The target was an IraD/Gp25-like domain-containing protein from Actinomycetota.

Target sequence, possibly a single domain of the protein: MTEDEFIGRGWAFPFDVTSNGTIATVGGVRKVEQAMTLVLSTYPGERPFRPAFGAKLRDFVFEGATPVVFAQIQREVHDSLAMWEPRVTVRDVFVHPDEHQENLLNIDITYLVKGENDPRNLVHPFYTIPDEGDY

Starting nanobody, numbered sequentially along the chain: EVQLVESGGGVVQPGGSLRLSCAASGFIDNIQIMYWYRQAAGIERELIASIFSSGRTFYVDSVKGRFTISRDNSENTMYLQMNSLRAEDTGLYYCAARVRLRGSDIFLPYWGQGTLVTVSS

A model of the two together, with the target as the first chain:
């Protein structure tokens, strides 16, 4: 692990809810992805000392699975990460219904860490609330 | 070095049918999802259908019942059967896929160059 990786990094952490005992592959990339997830999971106003921080993804939680909605989500993801995670360049954002879960949209983000040429991928799950699914 | 090549576009009258194909080539380990997008003049590219390697499909409402997506995993080829075509179906149809290459542990997106479909009377 290089000094540059340590500057942008802390301890390596597992990627899922359970520790799998795997040595983290790149600690700095893991911290960047955690920061990206934090941006996408935080609605503006939820952080009292940084009220503009976050992404307005929850505005779409009641919307249907339409091309207009997918394009709006893609734009919001791109804009929020460009604003709040300057260490990456977002190359592409795909929004697609999950194969198995009707109310799950998968937001597939292809990005580059600035100064690197290897593309990377982050999948951010986004759960919607259907009209009928409440009962 | 993944290439997606679309074919089957052309000119057809309203109510007619076309079948589009998309062939993927390269050192491919797995294609997780294949997609059809379309782009009308002056409009953003829009997803219209997708198909997982399992055969599970998704369609937007505007094409349900008229379009059928399928794939042949042994040929890494996807098809779109378009029936009951309307003037608003005119556009450039793009294939896209999320592909994992041999020796890679991630899926990345790839796009074809598109095939033109014109529905006119």
């Amino acid at each position: 692990m290089t000094e540059d990786e340590f500057i942008g990094r802390g301890w390596a952490f597992p990627f899922d809810v359970t520790s799998n005992g795997t040595i983290a592959t790149v600690g700095g990339v893991r911290k960047v992805e955690q920061a990206m997830t934090l941006v996408l999971s935080t609605y503006p106003g939820e952080r009292p000392f940084r009220p503009a921080f976050g992404a307005k993804l929850r505005d779409f939680v009641f919307e249907g699975a339409t091309p207009v909605v997918f394009a709006q989500i893609q734009r919001e993801v791109h804009d929020s990460l460009a604003m709040w995670e300057p260490r990456v360049t977002v190359r592409d954002v795909f929004v697609h219904p999950d194969e198995h879960q009707e109310n799950l949209l998968n937001i597939d983000i292809t990005y580059l860490v600035k100064g690197e040429n290897d593309p990377r991928n982050l999948v951010h799950p986004f759960y919607t609330i259907p009209d009928e699914g409440d009962y | 070095e993944v290439q997606l090549v679309e074919s089957g576009g052309g000119v057809v009258q309203p109510g007619g049918s076309l079948r589009l194909s998309c062939a993927a080539s390269g050192f491919i380990d797995n294609i997780q999802i294949m997609y059809w997008y379309r782009q009308a003049a002056g409009i953003e590219r829009e997803l219209i259908a997708s198909i997982f390697s399992s055969g599970r499909t998704f369609y937007v409402d505007s094409v349900k019942g008229r379009f059928t997506i399928s794939r042949d995993n042994s040929e890494n080829t996807m098809y779109l059967q378009m029936n009951s075509l309307r003037a608003e179906d005119t556009g450039l149809y793009y294939c896209a896929a999320r592909v994992r290459l041999r020796g890679s542990d991630i899926f990345l997106p790839y796009w074809g160059q598109g095939t033109l479909v014109t529905v006119s009377s």

All structures and changes in binding were computed, and none was confirmed by measurement.

## Mutant 1: F52N

The first mutation, F52N in CDR2, was predicted to be strongly destabilizing for binding. In the starting design, the binder's Phe52 lay against Glu99 of the target. The mutant could not be placed reliably on the target, so it could only be inferred that the small amide was a poor substitute for the aromatic ring.

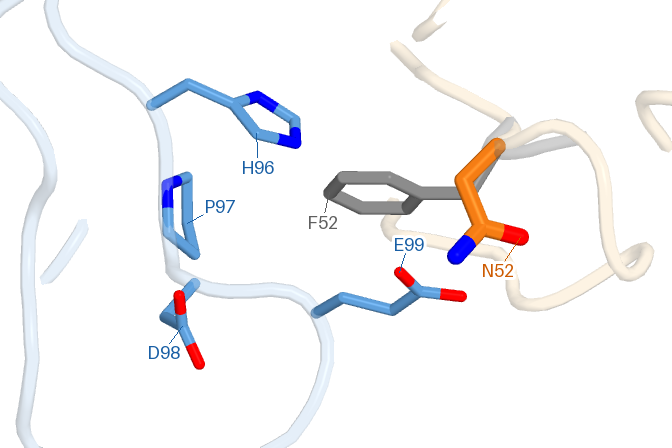
F52N laid onto the earlier design's pose, with the old side chain in gray, the new in orange and target residues His96 to Glu99 in blue. Only one of the repeated predictions is pictured each time, with dashes for its possible hydrogen bonds; the text follows the consensus of the predictions, so the two can differ.

## Mutant 2: F58L and P109W

When F58L and P109W were introduced into the starting design, the modelled complex was weaker. Phe58 in CDR2 had touched the target's Ala65, Phe70 and Pro97, whereas leucine reached only Pro97. In CDR3, Trp109 kept proline's contact with target Phe94 but exchanged Thr110 for Asp108, to which it hydrogen-bonded. The binder's Tyr35 and Arg98 also lost some packing, and neither mutation could be blamed alone.

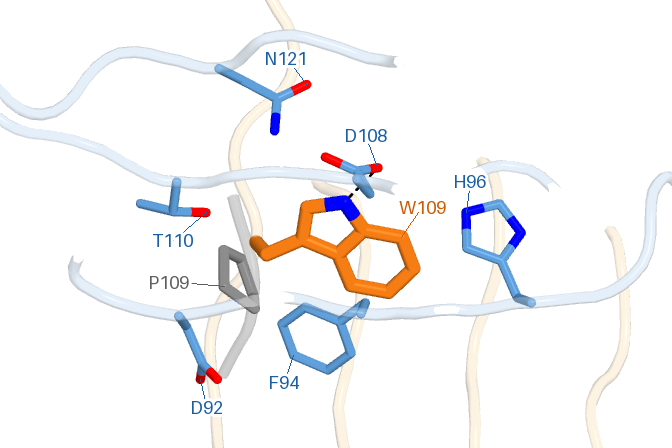
P109W, shown with target residues including Phe94, Asp108 and Thr110.

## Mutant 3: L108D

The L108D mutant's affinity was estimated to be far lower than that of the running best, still the starting design. Leu108 in CDR3 had rested on the target's Pro119, and no dependable binding mode was found with aspartate. A carboxylate is costly to strip of water and probably suited the nonpolar proline ring badly.

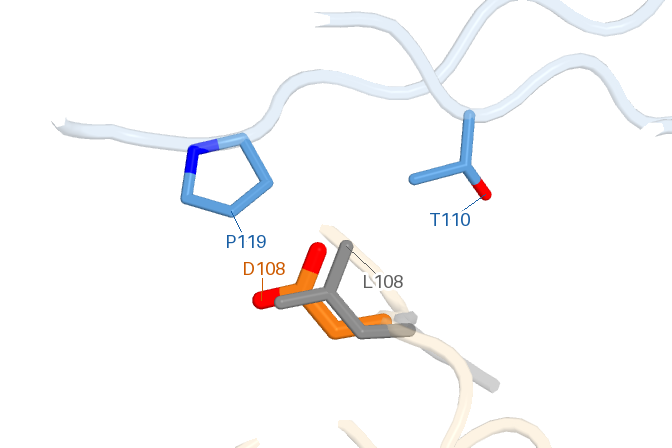
L108D beside the target's Thr110 and Pro119.

## Mutant 4: F52Y

There was reason to expect that F52Y made binding stronger, and this mutant became the running best. Like phenylalanine, Tyr52 packed against the target's Glu99, but it also met Asp98 and formed hydrogen bonds to His96 and to the backbone of Pro97 and Glu99. The added hydroxyl apparently engaged the polar groups of this target segment without sacrificing the packing of the ring.

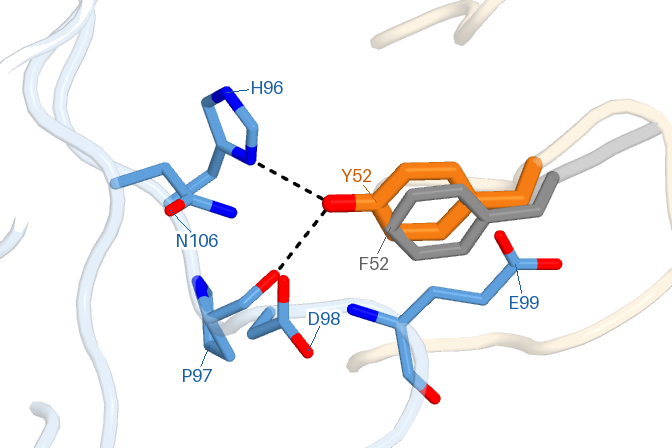
F52Y with target residues His96 to Glu99 and Asn106.

## Mutant 5: R56K and A96K

Versus the running best, the mutant carrying R56K and A96K was predicted to bind far worse. The binder's Arg56 had lain along target Glu99 and hydrogen-bonded to its backbone, while Ala96 in CDR3 had touched target Phe94. No trustworthy model of the new complex emerged. A long, charged lysine may not have fitted in place of alanine, but the two effects were not separated.

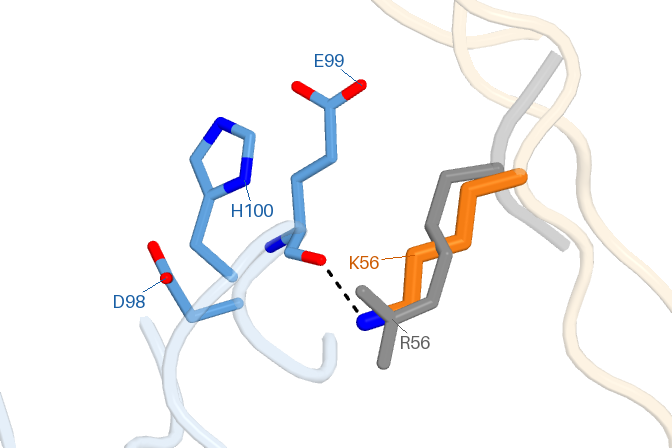
R56K near the target's Asp98, Glu99 and His100.

## Mutant 6: P109R

Predicted affinity went up with P109R, which joined F52Y in the running best. Arg109 retained proline's contact with target Phe94, gave up Thr110 and formed a salt bridge with Asp92.

Nearby, the binder's Ile106 settled against target Pro119 and Asn121, and the backbone of binder Phe107 hydrogen-bonded to that asparagine. Meanwhile, binder Tyr35 lost target His96, and binder Ala96 and Trp111 lost target Phe94. The benefit may have come from reaching Asp92, from freeing the loop of proline's constraint, or from both.

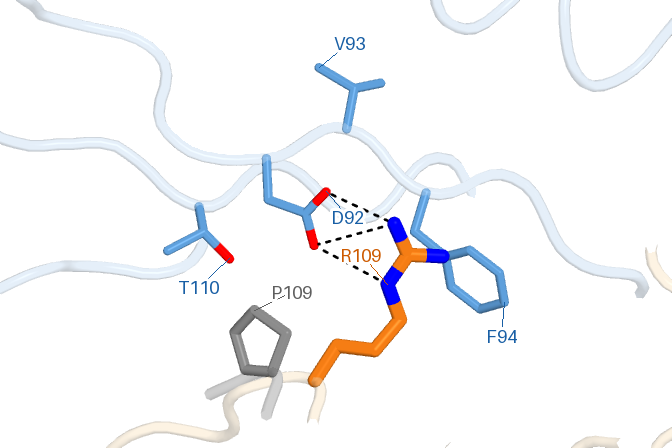
P109R with the target's Asp92, Val93, Phe94 and Thr110.

## Mutant 7: S54N and F58D

For S54N combined with F58D, the computed verdict was a large destabilization of binding. The binder's Ser54 had hydrogen-bonded to target Glu99, which asparagine only grazed. Asp58 made no lasting contact, abandoning the target's Ala65, Phe70 and Pro97, and the binder's framework residues Glu46 and Leu47 parted from target Pro67 and Phe70. A charge facing this nonpolar patch was a plausible cause, although either mutation could have contributed.

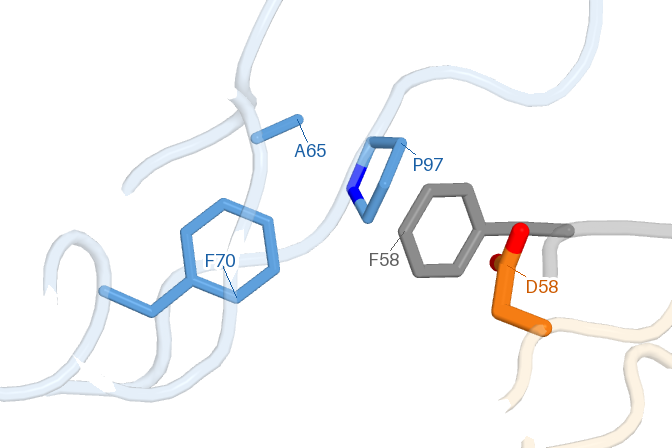
F58D, one of the paired mutations, with the target's Ala65, Phe70 and Pro97.

## Mutant 8: S54N

When S54N was introduced alone, the predicted complex was much weaker than with the running best. Like serine, Asn54 hydrogen-bonded to target Glu99, and it also packed against it. The binder's Arg56 gained a hydrogen bond to the target backbone at Asp98, while its Tyr52 lost the one at Glu99. These modest changes did not explain so large a penalty.

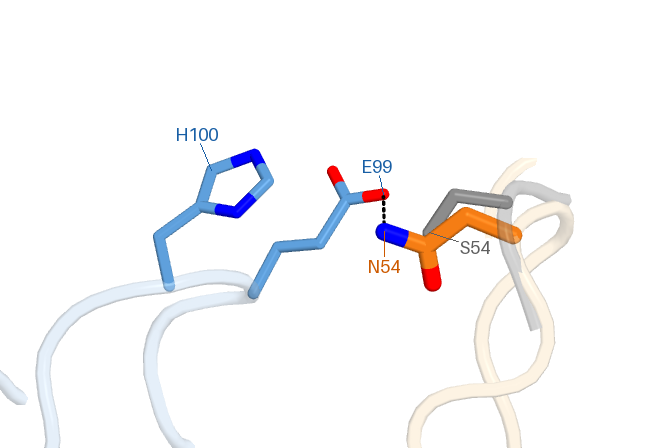
S54N next to the target's Glu99 and His100.

## Mutant 9: S54Q and F58Y

With S54Q and F58Y, affinity was estimated to be lower than that of the running best. Gln54 touched target Glu99 but lacked serine's hydrogen bond. Tyr58 stayed on the target's Phe70 and Pro97, and hydrogen-bonded to the backbone of Ala65 instead of packing against that residue. The new bond seemingly did not repay the losses, though neither mutation was tested separately.

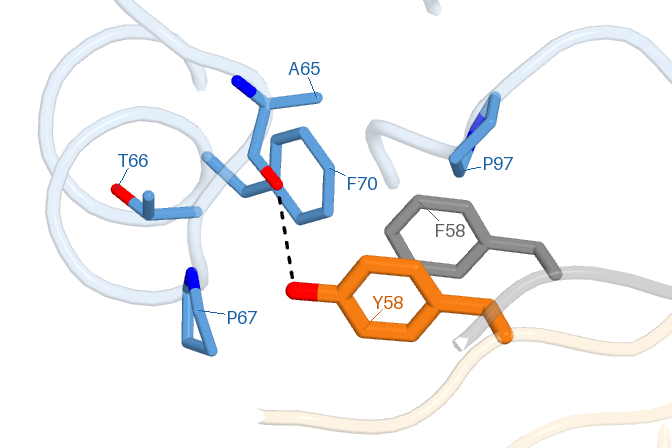
F58Y among target residues including Ala65, Phe70 and Pro97.

## Mutant 10: L108Q

L108Q was expected to make binding weaker. In the running best, Leu108 only brushed the target's Thr110 and Pro119, whereas glutamine packed against Pro119, so the contacts did not account for the decline. Together with L108D, the result suggested a preference for a nonpolar side chain here.

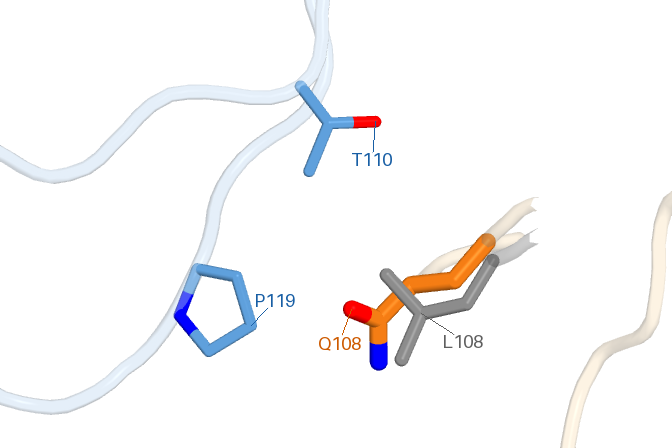
L108Q with the target's Thr110 and Pro119.

## Mutant 11: I106L and R109Y

Compared with the running best, the mutant with I106L and R109Y was modelled as binding far worse. Leu106 merely skimmed target Pro119, Arg120 and Asn121, losing isoleucine's packing, and the backbone hydrogen bond from binder Phe107 disappeared. Tyr109 kept target Phe94 but traded the Asp92 salt bridge for a hydrogen bond to target Asp108. As in the Trp109 mutant, the binder's Arg98 stopped packing against Asp108, hinting that a large ring at position 109 intruded on that pair.

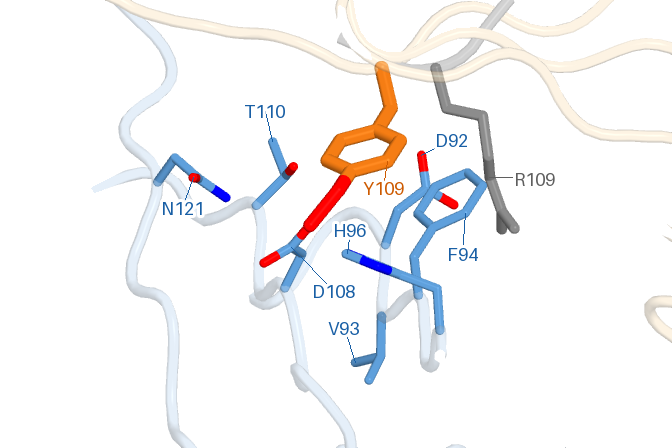
R109Y amid target residues including Asp92, Phe94, Asp108 and Asn121.

## Mutant 12: R109K

Predicted affinity fell sharply with R109K. Arginine had paired with the target's Asp92 and leaned on Phe94, but the lysine mutant gave no reliable structure to compare. Positive charge alone was evidently insufficient, perhaps because lysine lacks arginine's flat hydrogen-bonding group.

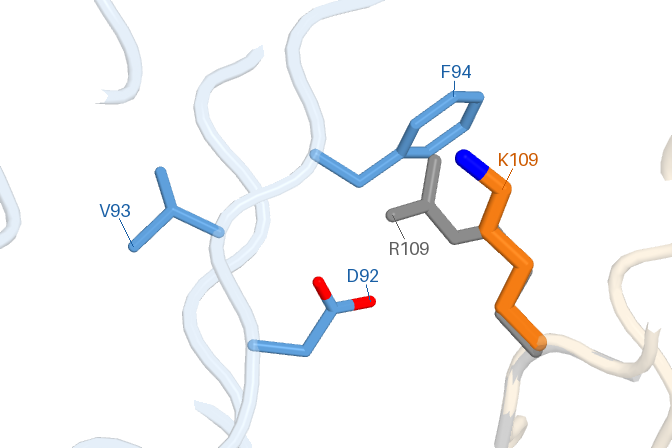
R109K beside the target's Asp92, Val93 and Phe94.

## Mutant 13: F58I

The mutation F58I was computed to be severely destabilizing for binding. Ile58 held on to target Pro97 and reached Glu99, but lost phenylalanine's contacts with Ala65 and Phe70. The binder's Tyr52 also slipped off target Asp98. Like leucine, isoleucine appeared unable to span the patch despite being hydrophobic.

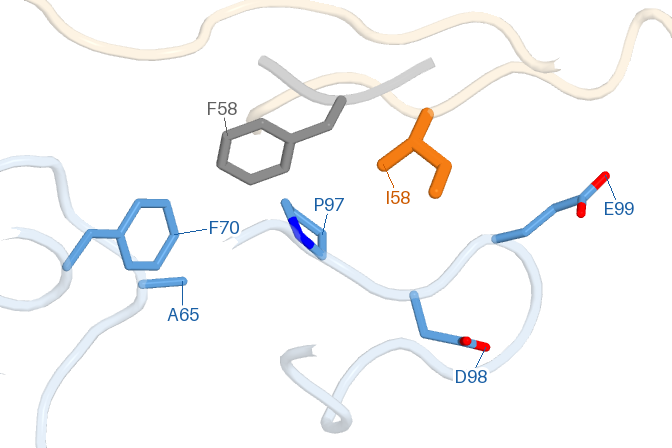
F58I with target residues including Ala65, Phe70, Pro97 and Glu99.

## Mutant 14: F58D

When F58D was introduced by itself, the modelled complex was far weaker. Of phenylalanine's target partners, aspartate retained only a glancing contact with Pro97. The binder's Glu46, Leu47 and Tyr52 lost their packing against target Pro67, Phe70 and Asp98, respectively. Replacing the ring with a short, charged group thus seemed enough to loosen the surrounding interface, even without S54N.

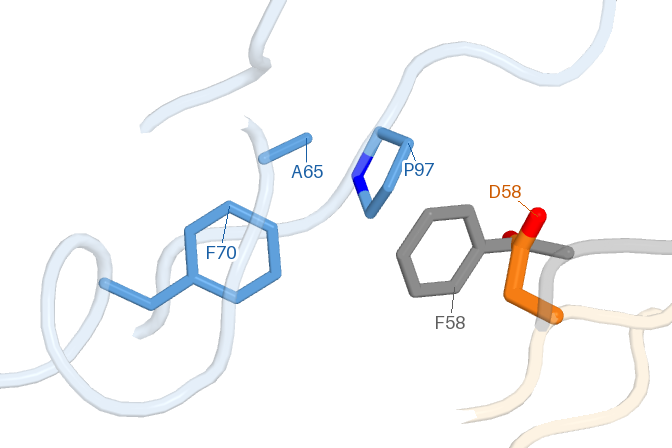
F58D with the target's Ala65, Phe70 and Pro97.

## Mutant 15: I106V and R109N

The affinity of the mutant with I106V and R109N was estimated to be higher than that of the running best, and both mutations were carried forward. Val106 touched target Pro119, Arg120 and Asn121 only lightly, without isoleucine's firmer packing. Asn109 replaced the salt bridge to target Asp92 with a hydrogen bond and remained against Phe94. The binder's Tyr35 and Trp111 regained target His96 and Phe94, respectively. The smaller side chains may have allowed this closer seating, but the credit could not be divided.

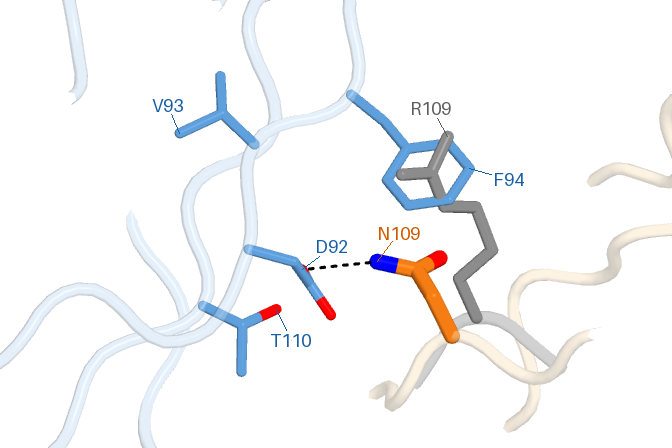
R109N near the target's Asp92, Val93, Phe94 and Thr110.

## Mutant 16: L108D and N109L

There was reason to expect that L108D with N109L made binding much weaker. Leu108 had rested on target Pro119, and Asn109 had engaged target Asp92 and Phe94, but the mutant's position on the target was uncertain. L108D had already been damaging alone, and a leucine side chain at 109 could not hydrogen-bond to Asp92, which may have added to the cost.

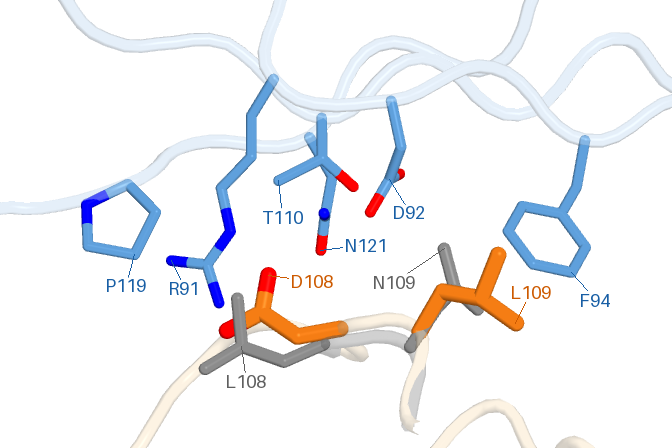
N109L and L108D laid onto the earlier design's pose, with target residues including Asp92, Phe94 and Pro119.

## What the predictions favored

The overall best design was mutant 15, which differed from the start by F52Y, I106V and P109N. It was predicted to bind far better than the starting nanobody, through a confidently modelled interface.

Final sequence: EVQLVESGGGVVQPGGSLRLSCAASGFIDNIQIMYWYRQAAGIERELIASIYSSGRTFYVDSVKGRFTISRDNSENTMYLQMNSLRAEDTGLYYCAARVRLRGSDVFLNYWGQGTLVTVSS

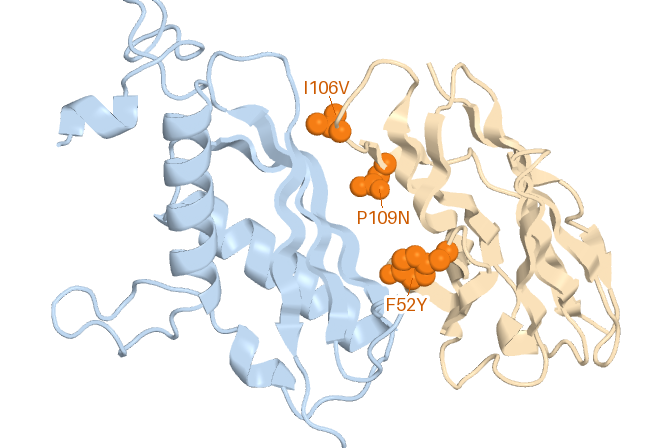
The final complex, with the target in pale blue, the binder in pale orange and the side chains changed from the start as orange spheres.

In CDR2, the predictions favored phenylalanine at 58, spanning the target's nonpolar Ala65, Phe70 and Pro97, and tyrosine at 52, whose ring and hydroxyl suited the target segment from His96 to Glu99. The small Ser54 and the neighboring Arg56 supplied further hydrogen bonds to target Glu99.

In CDR3, they favored leucine at 108 against target Pro119 and, at 109, a side chain able to hydrogen-bond to target Asp92 while lying on Phe94. Arginine served, and asparagine did better when paired with Val106. Positions that were never varied completed the interface: the binder's Tyr35, Tyr37 and Trp111 gathered around target Phe94, and its Glu44 and Arg98 formed salt bridges with target Arg75 and Asp108.

The predictions argued against asparagine at binder positions 52 and 54, aspartate or isoleucine at 58, aspartate or glutamine at 108, and lysine at 109. Large aromatic residues at 109 and lysine at 56 or 96 also looked unfavorable, though that evidence came only from double mutants.